The starting design is an 85-residue minibinder that rests a helix, a strand and its C-terminal tail against an Fe2OG dioxygenase domain-containing protein from a Myxococcales bacterium.

Target sequence: MTEARDTIRETLTPATQITIREQVRATLDRSPLVRPTTPNGMAMRVRVSAAGRFGWVGDGAYRYDEADSRGKPWPPIPELWKAIADRVAGPHAWDCAIVNWYDEDASLGWHRDQSERDTSLPIVTISLGDSCSWAIRADEGGPVSRCRLETGDVTLLAGETRGYFHTIERLIAAPLFSPLSKRGRLSVTIRVAG

Starting binder sequence: MDLRKILEEIIRKLVEEGEEKARAPIPDLSEKELVELFRLNRELAEEANKKTGKNLIFRLKVRKGYVEIEVEEVDPKDKDIAKFI

Here is the predicted structure of the unmutated complex.
């Protein structure tokens, strides 16, 4: 079983983190954050937007969609985000970057990513802001491995870990340096959806 | 270079003169200076909010050759989270 800390492949410089925050802000000016709804009608604790050909949506059913909440195309994935993903996972036809915002009391429950057309392809996540408890397990109900993700950390789910269950259990602490103007965690999760 | 003084002057323009954006020239910053600049901006933003009684967000942008701050007064209960990022 791969350990949670071994999913961390790079930590970005403060300058790169600041650039990514600015690019996320521009993305969100075009396609606003929304709270997805679970299939049973409950609002998720995270707010979500996206860039790319596809964004992930939850409005009663989870799916990838070419249109944002206003019915408009998602903004393009910035080249910097794709370059980071290429560096960490090798080049792929990245077509979706999911933007998640976590308030201080937010979490993202245990799940694994299975909605992509080819679930063998890697997922790369950039974390900005407050540190969080990152947990993974190979099997439902199996042993859990945990570590902290810190601002600037880039994680990879690939090979055996691509099918692992994972969760953001809670936010822990404001970092000494944060590119964000507010407490909370911003993540950008880059993948091939279609 | 006196990063605090640079930021104090920018913030004074935003708060006292009513500008929505203000910039000042800077040389290229080291990583440590960049971190210090963001720390100082947060500190000075807190001071400005205490003095004015407002809820102001001071968004710091660093570019080659200059620093810029954009100010926005926000309702802390506003659901449009992108304004706070």
């Amino acid at each position: 079983m791969t350990e949670a800390r071994d999913t961390i492949r790079e930590t970005l410089t403060p300058a790169t983190q600041i650039t990514i925050r600015e690019q996320v802000r521009a993305t969100l000016d075009r396609s606003p954050l929304v709270r997805p709804t679970t299939p049973n009608g409950m609002a998720m604790r995270v707010r979500v937007s996206a860039a790319g050909r596809f964004g992930w949506v939850g409005d009663g059913a989870y799916r990838y969609d070419e249109a944002d909440s206003r019915g408009k195309p998602w903004p393009p994935i910035p080249e910097l985000w794709k370059a980071i993903a290429d560096r960490v996972a090798g080049p792929h036809a990245w077509d979706c970057a999911i933007v998640n915002w976590y308030d201080e009391d937010a979490s993202l429950g245990w799940h694994r990513d299975q909605s992509e057309r080819d679930t063998s392809l890697p997922i790369v996540t950039i974390s900005l802001g407050d540190s969080c408890s990152w947990a993974i397990r190979a099997d439902e109900g199996g042993p859990v491995s945990r570590c902290r993700l810190e601002t600037g950390d880039v994680t990879l789910l690939a090979g055996e870990t691509r099918g692992y269950f994972h969760t953001i259990e809670r936010l822990i602490a404001a970092p000494l340096f944060s590119p964000l103007s507010k407490r909370g965690r911003l993540s950008v999760t880059i993948r091939v959806a279609g | 270079m006196d990063l605090r003084k640079i930021l104090e002057e920018i913030i004074r323009k935003l708060v006292e003169e009513g500008e929505e954006k203000a910039r000042a020239p800077i040389p290229d910053l080291s990583e440590k200076e960049l971190v210090e600049l963001f720390r100082l901006n947060r500190e000075l933003a807190e001071e400005a909010n205490k003095k004015t009684g407002k809820n102001l967000i001071f968004r710091l942008k660093v570019r080659k050759g200059y620093v810029e701050i954009e100010v926005e007064e926000v309702d802390p209960k506003d659901k449009d989270i992108a304004k706070f990022i």

On the binder's second helix, Glu31, Leu34, Val35 and Phe38 cover a nonpolar patch formed by target Pro14, Ala15, Ile18 and Phe177. The second strand runs beside target Arg21, Glu22 and Arg25, and the tail sets Ile81 and Ile85 against target Trp101 and its neighbors.

Each round makes a substitution in the parent, the best design so far. However plausible they look, the structures and binding effects described here are predictions, not measurements.

## Round 1: Val35→Leu

Binder Val35, on the second helix, sits against target Pro14 and Phe177. With the larger leucine, the design ranks worse, and valine stays. The model finds no reliable placement for the variant, which may mean there is little spare room here.

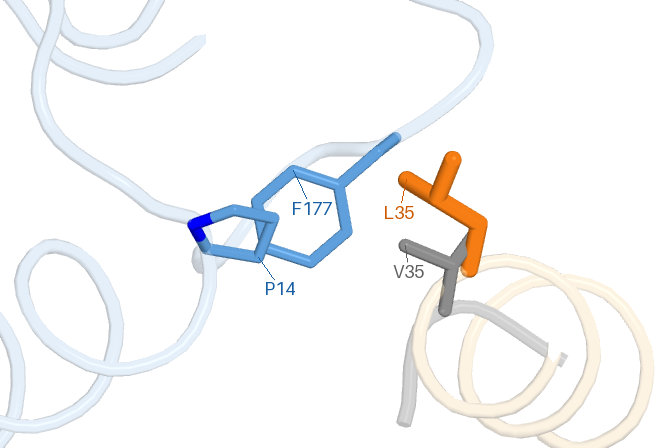
Val35→Leu beside target Pro14 and Phe177, with the old side chain in gray, the new one in orange and target residues in blue. These views use one predicted model apiece and draw its polar contacts as dashes; the description keeps to bonds found in a majority of the models.

## Round 2: Glu31→Ala

A turn earlier on the same helix, binder Glu31 leans on target Pro14. Trimming it to alanine has a negative predicted effect, so the parent is kept. Ala31 makes no consistent contact with the target, and either the lost packing or the lost charge could be responsible.

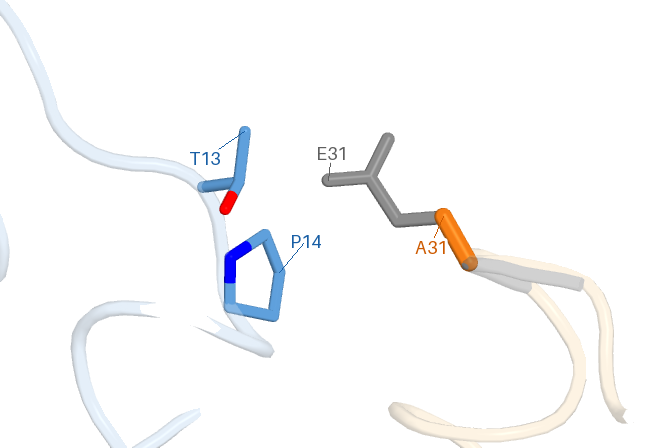
Glu31→Ala near target Thr13 and Pro14.

## Round 3: Glu31→Tyr

The same glutamate beside target Pro14 now becomes an aromatic residue. By the model, this variant is far less likely to bind, and it is dropped. No dependable complex emerges, possibly because the bulky, uncharged ring fits poorly at the start of the target helix.

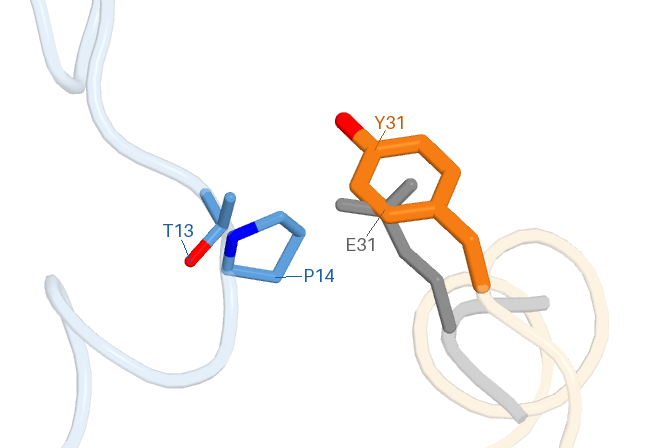
Glu31→Tyr with target Thr13 and Pro14.

## Round 4: Glu31→Val

Valine puts a compact nonpolar group where binder Glu31 meets target Pro14. The design ranks worse, and glutamate remains. Val31 still lies against the proline, so that contact alone seems insufficient, and the acidic group probably contributes something of its own.

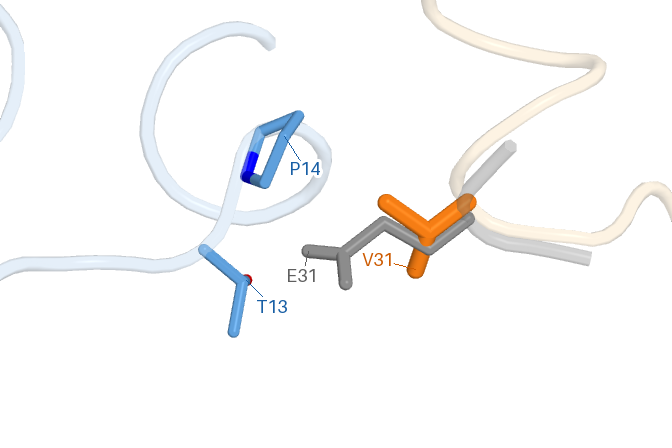
Glu31→Val next to target Thr13 and Pro14.

## Round 5: Val35→Phe

This substitution brings a ring to the spot where binder Val35 touches target Pro14 and Phe177. The predicted effect is strongly negative, and the parent stands. The variant cannot be placed with confidence. Aromatic rings often pair well with proline and phenylalanine, but they need space that this site appears to lack.

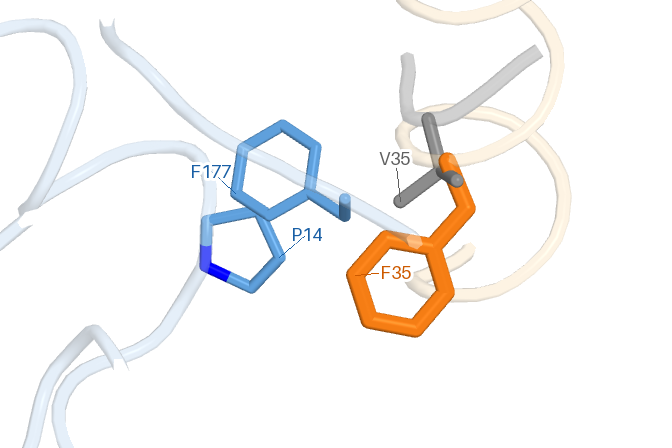
Val35→Phe beside target Pro14 and Phe177.

## Round 6: Lys83→Val

In the binder's tail, Lys83 only grazes target Arg25. The valine variant ranks about the same and is not adopted. Val83 is just as marginal a contact, which suggests that this side chain matters little. Elsewhere, binder Leu34 loses target Pro14 and binder Ala82 loses target Arg25 and Leu28, at no evident cost.

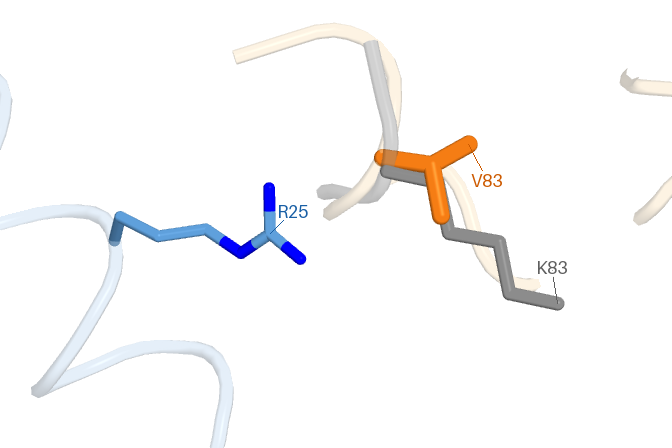
Lys83→Val near target Arg25.

## Round 7: Val35→Tyr

Tyrosine takes the place of binder Val35 against target Pro14 and Phe177. The design ranks far worse and is discarded. Again there is no trustworthy pose, but size offers a consistent reading: leucine is unfavorable here, and both aromatic residues are much more so.

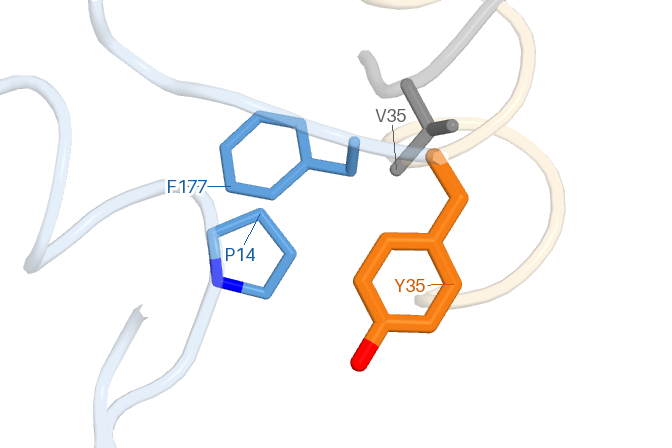
Val35→Tyr with target Pro14 and Phe177.

## Round 8: Arg42→Ile

Farther along the helix, binder Arg42 hydrogen-bonds to the backbone of Leu180 in a target loop. With isoleucine, the design is less likely to bind, by the model, so arginine stays. The variant's position on the target is uncertain. A likely cause is that isoleucine has neither arginine's reach nor a side-chain hydrogen-bond donor.

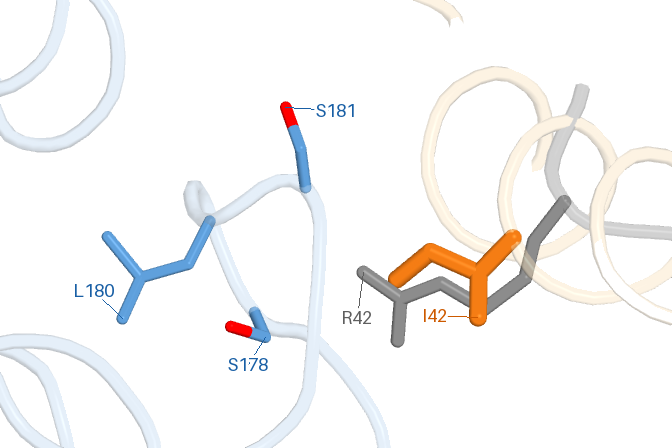
Arg42→Ile near target Ser178, Leu180 and Ser181.

## Round 9: Ala82→Lys

Ala82, in the binder's tail, touches target Leu28 and makes a backbone hydrogen bond to target Arg25. The predicted effect of lysine is positive, and this variant becomes the parent.

Lys82 keeps those contacts, lies along target Arg25 and Asp29, and forms a salt bridge with Asp29. Binder Phe84 also gains a backbone-to-backbone hydrogen bond with target Ser181, and binder Ile85 now meets target Arg25. The benefit may therefore reflect how the whole tail settles, and need not come from the charge pair itself.

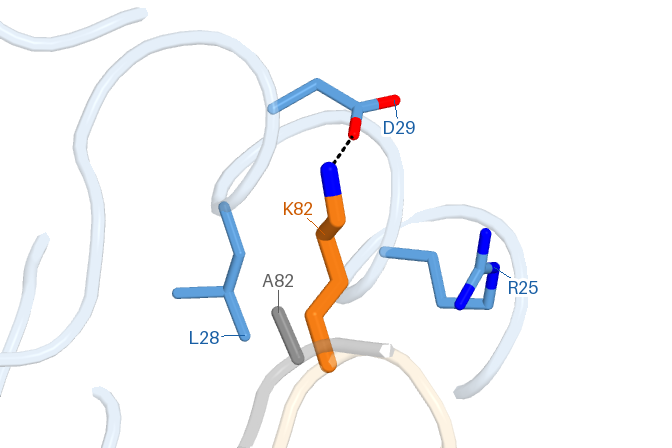
Ala82→Lys beside target Arg25, Leu28 and Asp29.

## Round 10: Arg59→Lys

On the binder's second strand, Arg59 rests against target Arg25 although both are positive. The lysine variant ranks worse, and Arg59 is retained. Lys59 keeps the like charge nearby but loses the packing, and the tail contacts just gained by binder Phe84 and Ile85 disappear. The flat ends of arginines can stack on each other, which may make arginine the more tolerable neighbor.

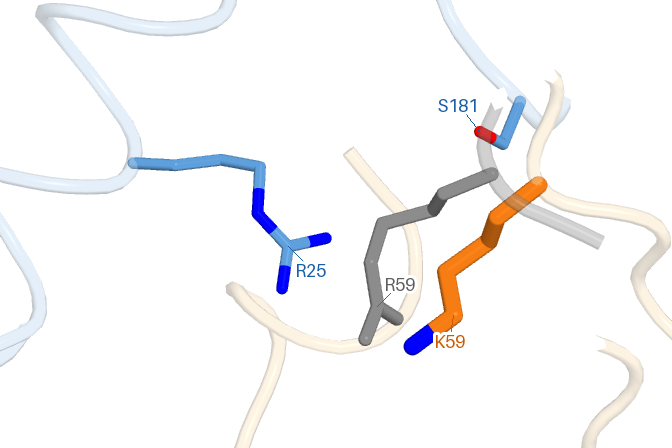
Arg59→Lys with target Arg25 and Ser181.

## Round 11: Glu31→Asp

In the current parent, binder Glu31 touches target Thr13 and Pro14. Aspartate keeps the charge on a shorter side chain. By the model, the variant is more likely to bind, and it becomes the parent, carrying Ala82→Lys with it.

Asp31 touches only Pro14, and binder Leu34 loses contact with target Ile18, so the contacts do not explain the gain. One possibility is that a short acidic side chain suits the partial positive charge at the start of the target helix. That would also fit the poorer results of alanine, valine and tyrosine.

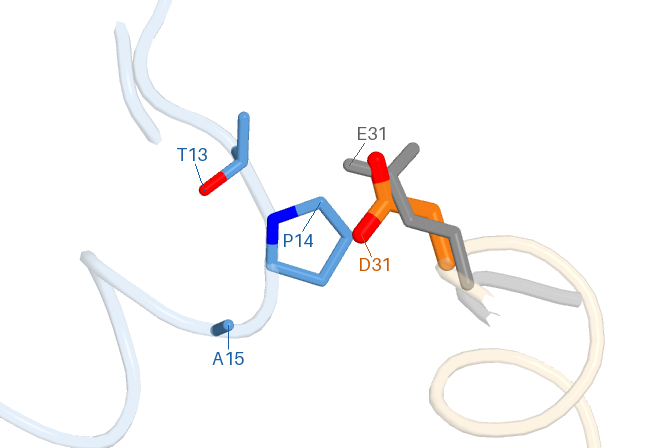
Glu31→Asp near target Thr13, Pro14 and Ala15.

## Round 12: Arg63→Glu

Binder Arg63 forms a salt bridge from the second strand to target Glu22, and this substitution reverses its charge. The predicted effect is roughly neutral, and the parent is unchanged. Glu63 has no stable contact with the target. The bridge apparently adds little, as is common when water competes for the charged groups.

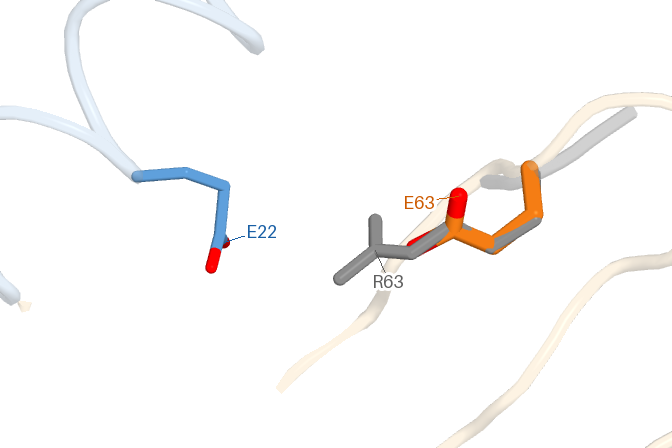
Arg63→Glu beside target Glu22.

## Round 13: Lys82→Ile

Binder Lys82 lies along target Arg25, Leu28 and Asp29, pairing its charge with the aspartate. With isoleucine the design ranks worse, so lysine stays. Ile82 preserves the packing and the backbone hydrogen bond to Arg25, but the salt bridge goes, as does a backbone hydrogen bond from binder Ile85 to target Ser181. A stiff, branched, nonpolar residue may constrain the tail or sit poorly against the charged Asp29.

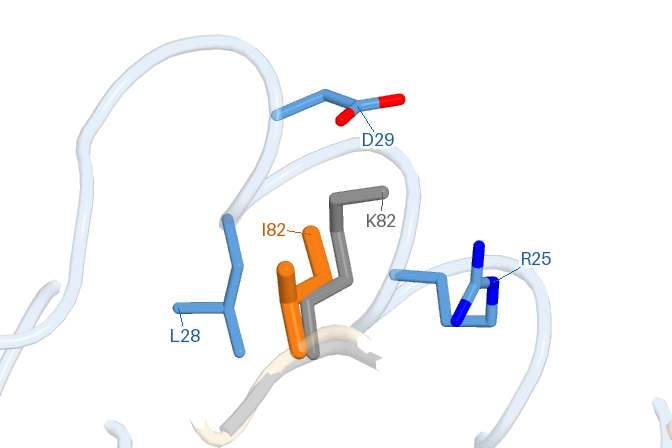
Lys82→Ile with target Arg25, Leu28 and Asp29.

## Round 14: Leu34→Lys

Leu34, on the binder's second helix, contacts target Ala15 in the parent. With lysine there, the design is far less likely to bind, by the model, and is set aside. No convincing pose is found. The probable difficulty is that a charged group must shed water to enter this nonpolar patch.

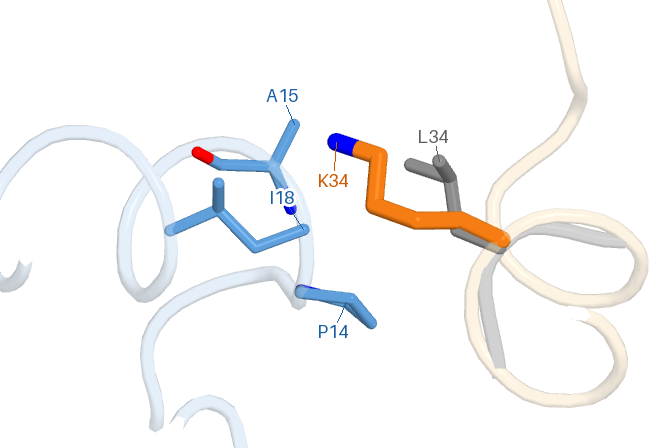
Leu34→Lys, laid onto the parent's pose, with target Pro14, Ala15 and Ile18.

## Round 15: Lys82→Gly

Glycine removes the side chain with which binder Lys82 meets target Arg25, Leu28 and Asp29. The variant ranks about level with the parent, which keeps its lysine.

Gly82 only brushes target Arg25, Leu28 and Leu33. The backbone hydrogen bond to Arg25 passes to binder Lys83, and the backbone pairing with target Ser181 shifts from binder Phe84 to Ile85. Binder Arg42 and Arg59 lose their contacts with target Leu180 and Arg25, respectively. The salt bridge thus appears dispensable, perhaps because glycine lets the tail rearrange in a way that alanine and isoleucine do not.

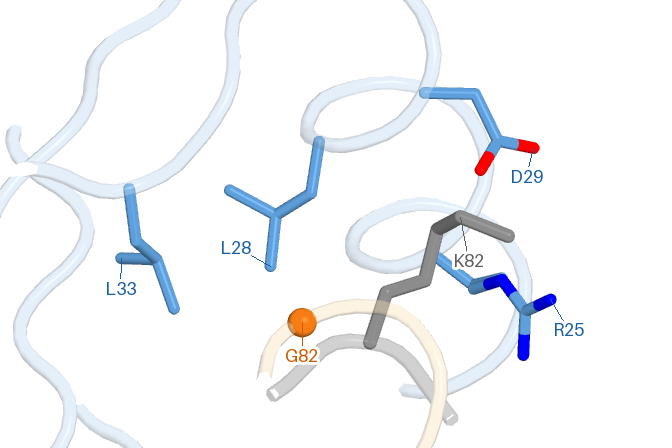
Lys82→Gly near target Arg25, Leu28, Asp29 and Leu33.

## Round 16: Lys61→Phe

Lys61, on the binder's second strand, makes only glancing contact with target Arg21. The phenylalanine variant ranks better and becomes the parent.

Phe61 lies across target Arg21, Glu22 and Arg25. Though charged at their tips, these residues have nonpolar stems that can support a ring, and removing a positive charge near the arginines may help too. Binder Leu34 regains target Ile18, and binder Arg42 moves its hydrogen bond from the backbone of target Leu180 to that of Pro175. Meanwhile, binder Arg59 stops packing against target Arg25, as does binder Ile85 against target Arg21.

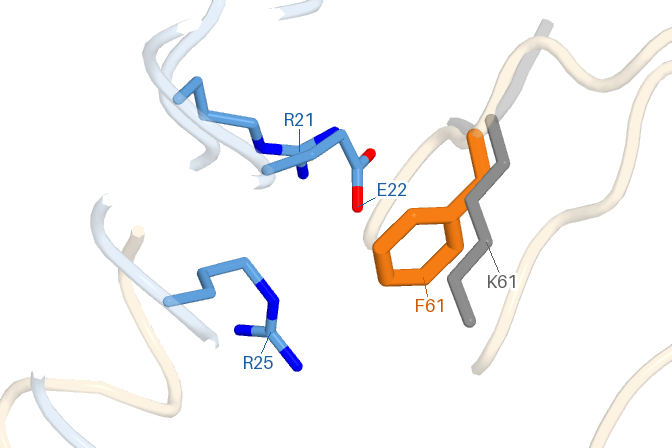
Lys61→Phe beside target Arg21, Glu22 and Arg25.

## Round 17: Phe84→Glu

Binder Phe84 rests on target Lys182, and its backbone hydrogen-bonds to the backbones of target Ser181 and Lys182. The predicted effect of glutamate is strongly negative, and phenylalanine stays.

Glu84 still touches Lys182, but it forms no salt bridge and loses those backbone bonds. Binder Ile85 instead pairs with target Ser181 and settles against target Arg21, which binder Phe61 no longer contacts, while binder Arg42 returns to target Leu180. The ring probably helps hold the tail in register with the target loop, a role that a complementary charge does not seem to fill.

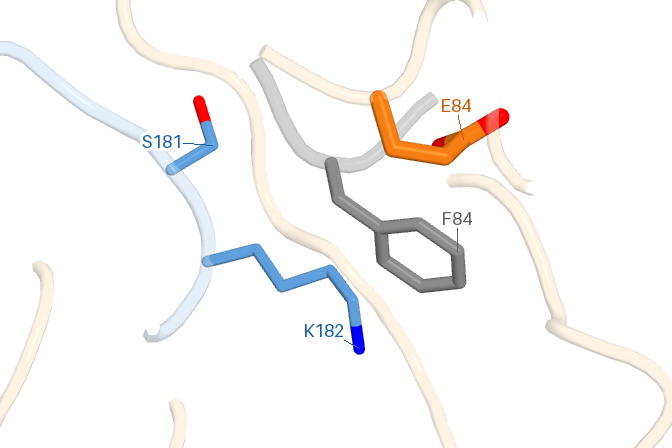
Phe84→Glu with target Ser181 and Lys182.

## The resulting design

The best design carries Glu31→Asp + Lys61→Phe + Ala82→Lys. It ranks far better than the starting design, and its interface is predicted with confidence.

Final binder sequence: MDLRKILEEIIRKLVEEGEEKARAPIPDLSDKELVELFRLNRELAEEANKKTGKNLIFRLFVRKGYVEIEVEEVDPKDKDIKKFI

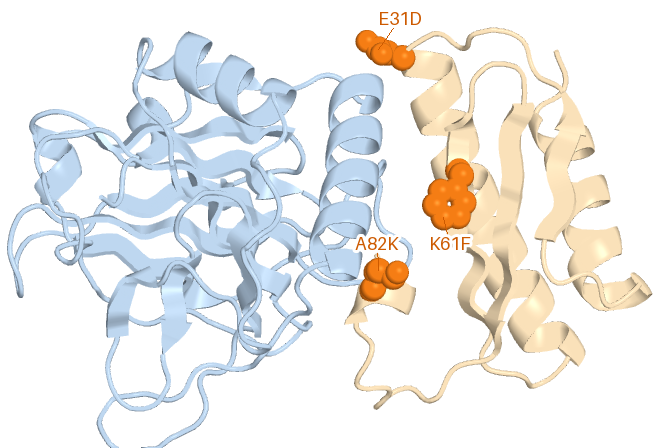
The whole final complex, with the target in pale blue, the binder in pale orange and the side chains that differ from the start as orange spheres.

## What this target wants from a binder

On the binder's helix, the predictions favor a close nonpolar fit to target Pro14, Ala15, Ile18 and Phe177. It comes from Leu34, a compact Val35 and Phe38, although Phe38 is not tested by substitution. Beside this patch, they favor a short acid at position 31 and a long hydrogen-bond donor, arginine, at 42.

On the strand, they favor phenylalanine at 61, across the stems of target Arg21, Glu22 and Arg25, and arginine over lysine at 59. In the tail, they favor Phe84, with its backbone paired to the target loop, and lysine at 82, where glycine does about as well. Binder Ile81 and Ile85, also untested, supply the packing around target Trp101. Binder positions 63 and 83 tolerate the substitutions tried.

The predictions weigh most heavily against aromatic residues at binder position 35, tyrosine at 31, lysine at 34 and glutamate at 84. They also disfavor leucine at 35, small nonpolar residues at 31, and isoleucine at 42 or 82.